# Nanobody design review: zebrafish thioredoxin domain-containing protein 17

Target, thioredoxin domain-containing protein 17 from Danio rerio: MSKYEEVAVHGYEEFCKAVSDRKGKEIFAYFSGDKDEHGKSWCPDCVKAEPVVRAELPHLPEGTVFIYCQVGDRPYWKDSNNDFKKTLKLTGVPTLLRYGTPQKLVEEECFKADLVRMMFTED

Starting nanobody, numbered sequentially along the chain: QWQLVESGGGLVQAGGSLRLSCTASGFTYPIDIMGWYRQTAGNEREWVALIFSSGTAYYADSVKGRFTISRDNAKNTVYLQMNSLKPEDTAVYYCTAQVREPGTNWVYAYWGQGTPVTVSS

Co-folded model of the target and the binder:
Amino acid sequence: MSKYEEVAVHGYEEFCKAVSDRKGKEIFAYFSGDKDEHGKSWCPDCVKAEPVVRAELPHLPEGTVFIYCQVGDRPYWKDSNNDFKKTLKLTGVPTLLRYGTPQKLVEEECFKADLVRMMFTED
Amino acid sequence: QWQLVESGGGLVQAGGSLRLSCTASGFTYPIDIMGWYRQTAGNEREWVALIFSSGTAYYADSVKGRFTISRDNAKNTVYLQMNSLKPEDTAVYYCTAQVREPGTNWVYAYWGQGTPVTVSS
Repeated sequence: MSKYEEVAVHGYEEFCKAVSDRKGKEIFAYFSGDKDEHGKSWCPDCVKAEPVVRAELPHLPEGTVFIYCQVGDRPYWKDSNNDFKKTLKLTGVPTLLRYGTPQKLVEEECFKADLVRMMFTED
Repeated sequence: QWQLVESGGGLVQAGGSLRLSCTASGFTYPIDIMGWYRQTAGNEREWVALIFSSGTAYYADSVKGRFTISRDNAKNTVYLQMNSLKPEDTAVYYCTAQVREPGTNWVYAYWGQGTPVTVSS
């Protein structure tokens, strides 16, 4: 049995607040295109990656924070000047990263279960 | 005290079928996600399937079309129907559960003890 904190946020401002509220915690962040009223992301790779990421969450170290971030709609994401691309230097969705480090998985890497597990369990 | 108890493992010939079960007991809150992992000797656990309380199910590519996950929320039991079994499916199969504590951001992740499956050629 292990326990982790899951925080769902929408947009860059909420993401930044969630991070600032958890100073000193180990944080993994997953960035996905926004879900529609049926719960389906506009991003096909995000739809494929989410169950893989969720399947691996039990491997998170005790007390780790997992932030689920909906980045915005497709027009916002396609704007090369959006806040996520400018400040976090994100290049695509989905992205799974260890916040404060260079470790990240981008797009199709996010639905490779062994890569996700290594991200969560690697020192 | 909580328990996850797997059953249904065993020895089967290639092309055969097995049905795994896992019953959760002693949980205070409803279980959001149940699932199955498997592990071969010398390797890390790999995801097989997961299922949400809604009944929405997801599968690893290696088992799509051959394995079916289902759950009975009233019994807190998850099932894995494994058809067209191959020798590479030989592993210890672990049940998992993820539970969100209502009114908080905490998620608890649980593992069963495992049930061995051997598929002979």

All structures and binding effects described here are computed predictions, not measurements.

## 1. Y29F/T56S/Y108D

What Y29F/T56S/Y108D produces is essentially unaltered predicted binding. In CDR3, Y108 lies against target M1 and K3. Aspartate trades that packing for a salt bridge to K3, which also pairs with binder E101. The new charge pairs may offset the lost packing. Binder positions 29 (CDR1) and 56 (CDR2) make no lasting contact, and the starting sequence remains the working design.

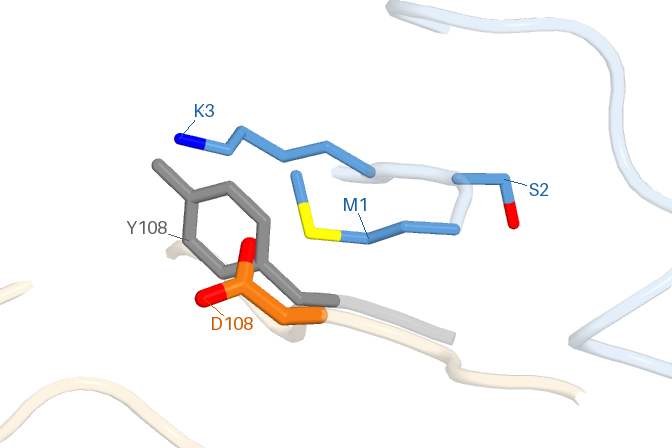
Y108D beside target M1, S2 and K3, with the old side chain gray, the new one orange and the target blue. Dashes in these pictures mark polar contacts in a single prediction; some don't hold up in repeat predictions, and the text doesn't count them.

## 2. Y29S/S53D

The binder bearing Y29S/S53D is predicted to engage the target about as tightly as the working design does. Neither position 29 nor position 53, in CDR2, touches the target consistently before or after replacement. The mutant is set aside.

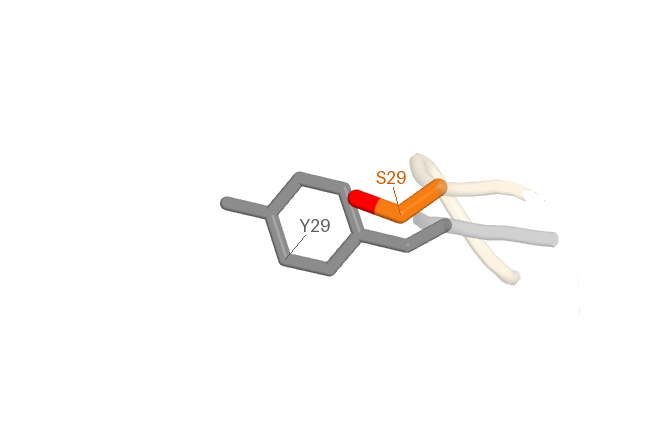
Y29S, with no target residue near enough to draw.

## 3. P30S/Q98R/A109W

The P30S/Q98R/A109W mutation boosts predicted affinity. In CDR3, Q98 hydrogen-bonds to target Y4 and the R54 backbone and rests on P58. Arginine instead forms a salt bridge with target E6, while approaching the like charge of R54. W109 keeps alanine's backbone bond to target S2 and contact with P58, adding packing and a hydrogen bond to Y4. Position 30, in CDR1, stays off the interface. This mutant alone cannot apportion the gain, and all three replacements enter the working design.

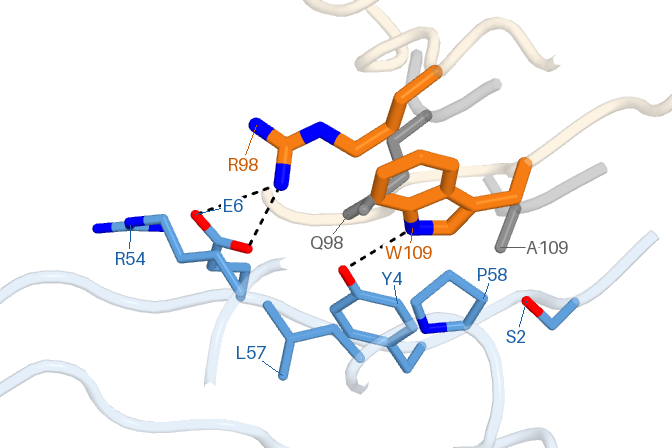
A109W and Q98R among target S2, Y4, E6, R54 and P58.

## 4. R98Q/W109A

The change is R98Q/W109A, and the modelled hold on the target is neither clearly tighter nor looser. Both positions recover their original contacts, giving up the bridge to target E6 and the tryptophan's contacts with Y4. Only P30S separates this mutant from the start, which suggests that serine supplies much of the preceding gain, although no direct contact explains it. The working design keeps R98 and W109.

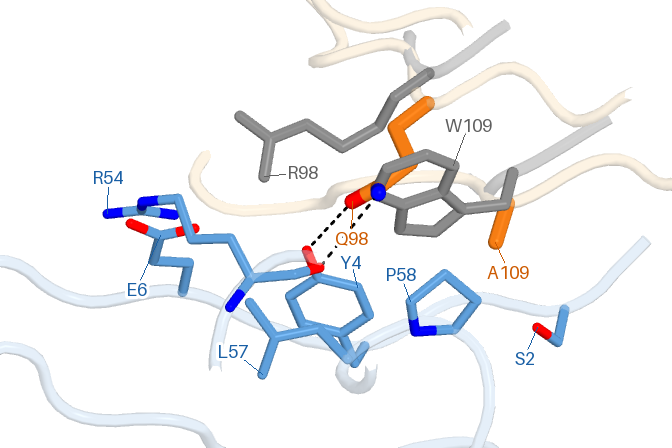
W109A and R98Q among target S2, Y4, E6, R54 and P58.

## 5. S53D/W109A

Here S53D/W109A raises predicted binding. A109 loses the contacts with target Y4 but retains S2 and P58. Binder R98 leaves target E6, escapes the charge of R54, and instead bonds to the R54 backbone and meets P58. Removing the bulky ring may let arginine settle more comfortably. D53 has no stable contact, though it could contribute indirectly. The working design now carries P30S/S53D/Q98R.

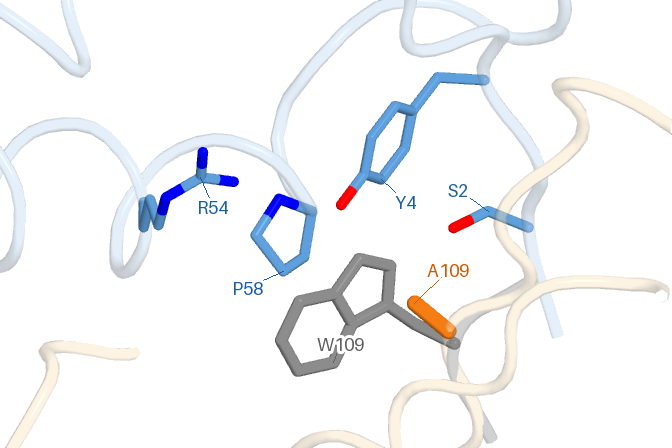
W109A near target S2, Y4, R54 and P58.

## 6. T56N/R98Q

T56N/R98Q in the binder is expected to leave affinity about intact. Glutamine preserves arginine's contacts with the target's R54 backbone and P58 and adds a hydrogen bond to Y4, so either long polar side chain seems acceptable at 98. Position 56 remains off the interface. Neither replacement is adopted.

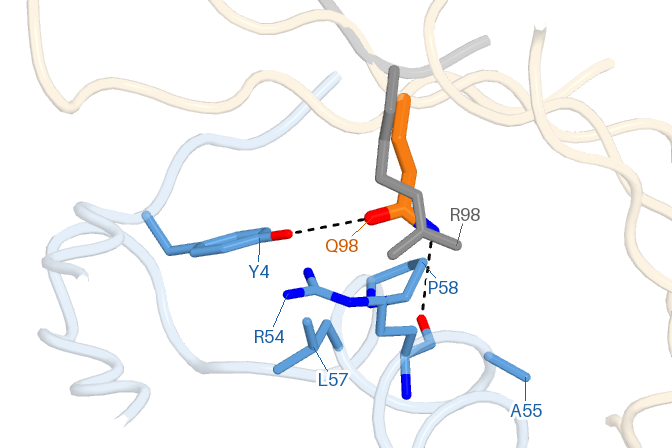
R98Q facing target Y4, R54 and P58.

## 7. M34Y/R98Q

What M34Y/R98Q produces is tighter predicted binding. Q98 bonds to target Y4 instead of the R54 backbone and stays against P58, while binder W111 gains contact with target H59. Neither residue at CDR1 position 34 makes a lasting contact. Because R98Q is neutral alongside T56N, M34Y is the likelier contributor, perhaps by shaping the binder's own surface. The working design becomes P30S/M34Y/S53D.

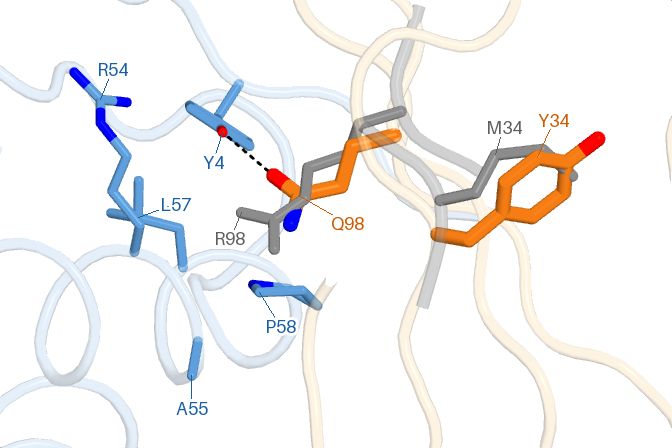
R98Q and M34Y, shown with target Y4, R54, A55 and P58.

## 8. Y29S/R100S

The binder bearing Y29S/R100S engages the target, in the model, about as tightly as the working design does. Serine removes the salt bridge from CDR3 residue R100 to target E6, and position 29 still contributes no contact. The bridge appears dispensable, as charge pairs competing with water often are. The working design is unchanged.

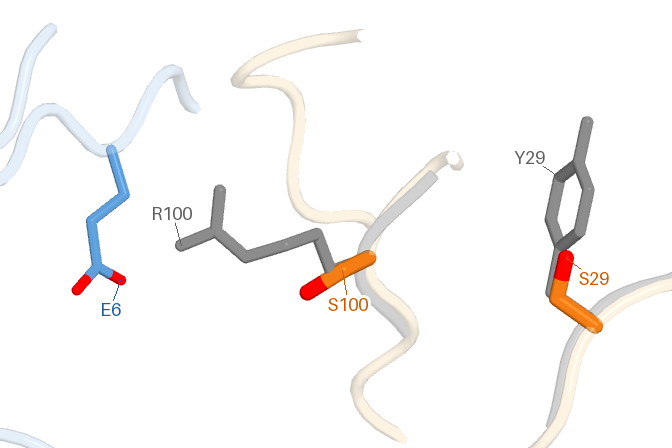
R100S and Y29S, shown with target E6.

## 9. Q98L/N105Y/Y108Q

The Q98L/N105Y/Y108Q mutation compromises predicted affinity. Leucine cannot make glutamine's hydrogen bond to target Y4 and only grazes Y4 and P58. The other CDR3 replacements add contacts: Y105 spreads from target E5 onto E6 and V7, keeping its backbone bond to E6, and Q108 holds target M1 and K3 while bonding to the S2 backbone. Losing Q98 is a plausible cause, but so is losing the ring at 108. None is kept.

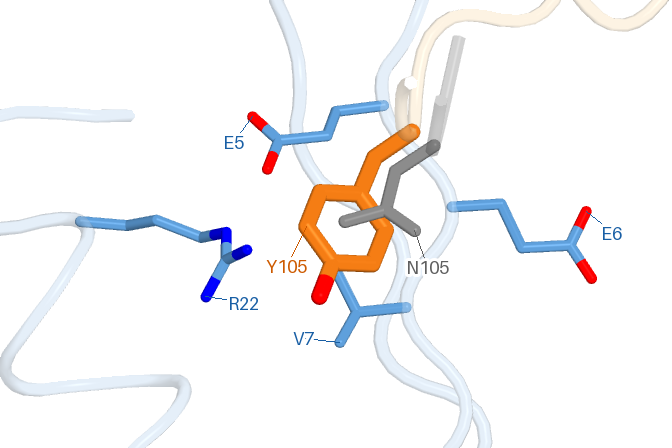
N105Y alongside target E5, E6, V7 and R22.

## 10. Y58M/A109H

The change is Y58M/A109H, and the computed hold on the target is far looser. M58, in CDR2, still meets target P51, and H109 keeps the S2 backbone bond and P58 contact, so their own contacts do not explain the drop. Binder Q98 loses target P58 and binder W111 loses target H59, suggesting a local disturbance. Size at 109 is an insufficient explanation, since tryptophan is accommodated in mutant 3, and the missing ring at 58 may matter. Both replacements are dropped.

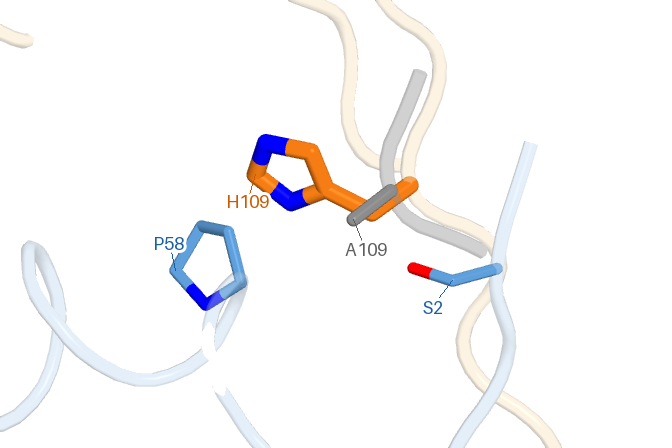
A109H near target S2 and P58.

## 11. I33M/A109T

Here I33M/A109T keeps predicted binding roughly steady. Threonine preserves alanine's contacts with target S2 and P58, and CDR1 position 33, previously out of contact, now brushes P58. Binder T96 also reaches P58, possibly compensating as Q98 loses its bond to target Y4 and W111 leaves target H59. The mutant is not carried forward.

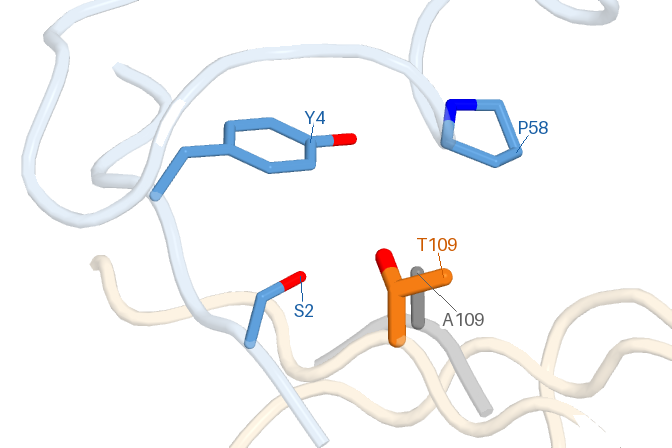
A109T near target S2, Y4 and P58.

## 12. Y29S/D53S

Y29S/D53S in the binder is expected to lower affinity slightly. Neither position has a persistent contact in either form. Binder R100 loses its bridge to target E6, but mutant 8 tolerates both that loss and Y29S. This points tentatively to an indirect benefit from D53, and the working design stands.

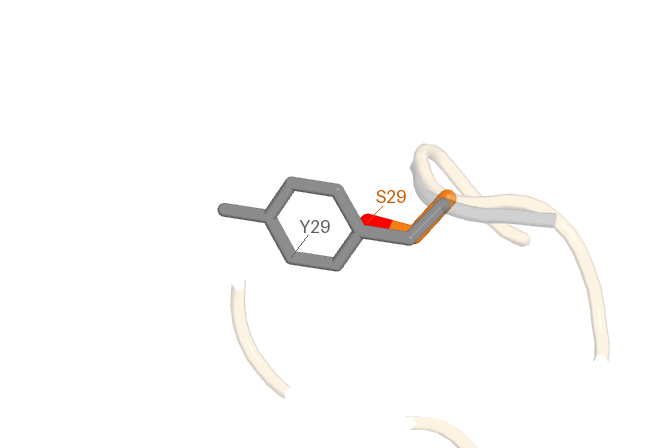
Y29S, with no target residue within drawing distance.

## 13. W106Q/Y108S

What W106Q/Y108S produces is weaker predicted binding. W106 covers target K3, Y4 and E5, and Y108 covers M1 and K3, whereas the smaller polar replacements only skim this stretch. Broad rings probably suit the target's N-terminal strand because they bury its backbone and the nonpolar parts of its side chains. The two effects cannot be separated, and both aromatics stay.

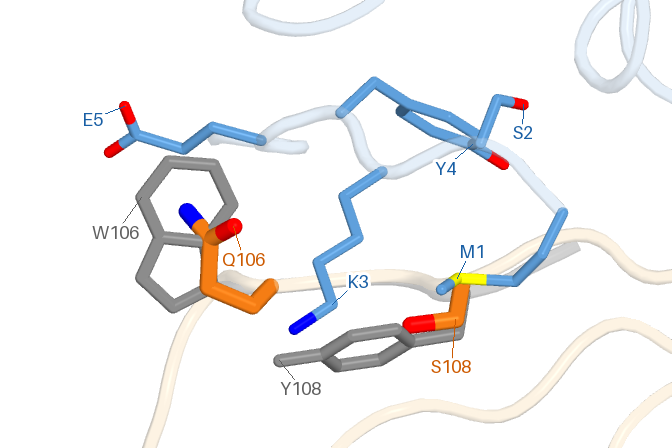
W106Q and Y108S along target M1 through E5.

## 14. T56S/Y108D

The binder bearing T56S/Y108D is predicted to engage the target less tightly than the working design does. D108 and binder E101 again form salt bridges with target K3, at the expense of tyrosine's packing on M1 and K3. Position 56 makes no lasting contact, so lost packing is the likelier cause. The same pair is neutral with Y29F in mutant 1, so its cost apparently depends on the surrounding sequence. Neither replacement is retained.

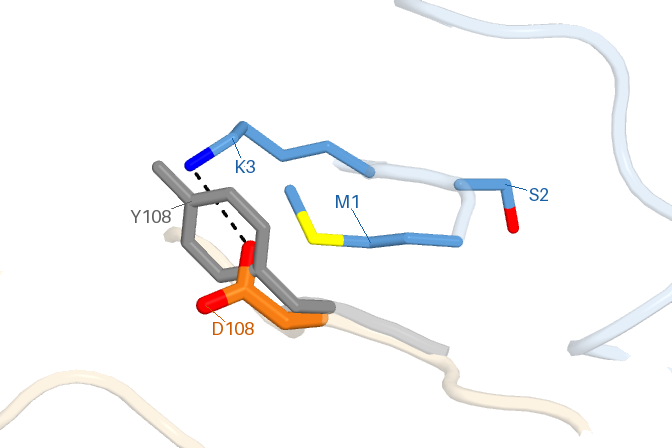
Y108D beside target M1, S2 and K3.

## 15. D53S/Y108D

The D53S/Y108D mutation severely compromises predicted affinity. D108 keeps contact with target M1 and, with binder E101, pairs with K3, while framework E44 loses its salt bridge to target R117. Position 53 remains out of contact. The larger drop than in mutant 14 fits a supporting role for D53, though the contacts do not show how it acts. The mutant is discarded.

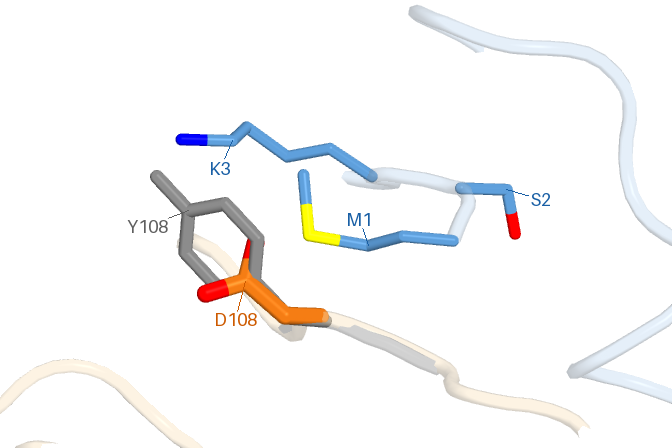
Y108D with target M1, S2 and K3.

## The resulting design and what the target wants

The best design is mutant 7, carrying P30S/M34Y/S53D, with far better predicted binding than the start.

Final sequence: QWQLVESGGGLVQAGGSLRLSCTASGFTYSIDIYGWYRQTAGNEREWVALIFDSGTAYYADSVKGRFTISRDNAKNTVYLQMNSLKPEDTAVYYCTAQVREPGTNWVYAYWGQGTPVTVSS

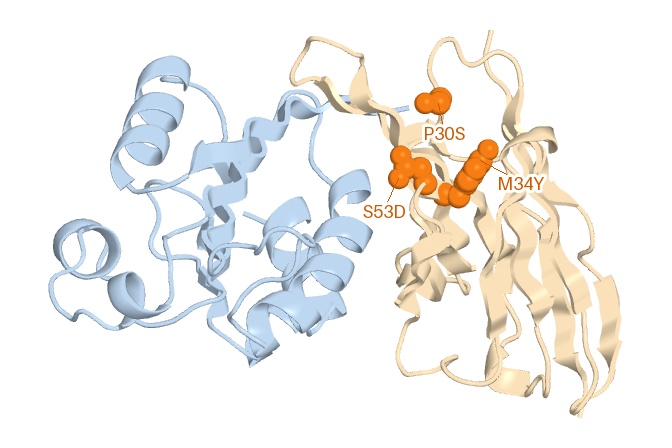
The whole final complex, with the target pale blue, the binder pale orange and side chains that differ from the start as orange spheres.

The predictions favor a CDR3 that pairs with the target's N-terminal strand, using the backbones of N105, V107 and A109 to bond to target E6, Y4 and S2. They favor aromatics at binder 106 and 108 over that strand, and glutamine or arginine at 98 near target P58. Alanine or threonine suffices at 109, and the R100 salt bridge appears optional.

The target's helices meet binder Y37, W47, L50, F52, Y58 and W111, a largely aromatic surface spanning target P51 to H59, while binder E44 pairs with target R117. Of these, only Y58 is varied, so their individual requirements remain open. The predictions also favor keeping S30, Y34 and D53 in the binder, although none makes a stable target contact.

They disfavor stripping the rings from 106 and 108 together, exchanging Y108 for aspartate in the improved design, and the combinations Q98L/N105Y/Y108Q and Y58M/A109H. Against this target, an added salt bridge is an unreliable substitute for aromatic packing.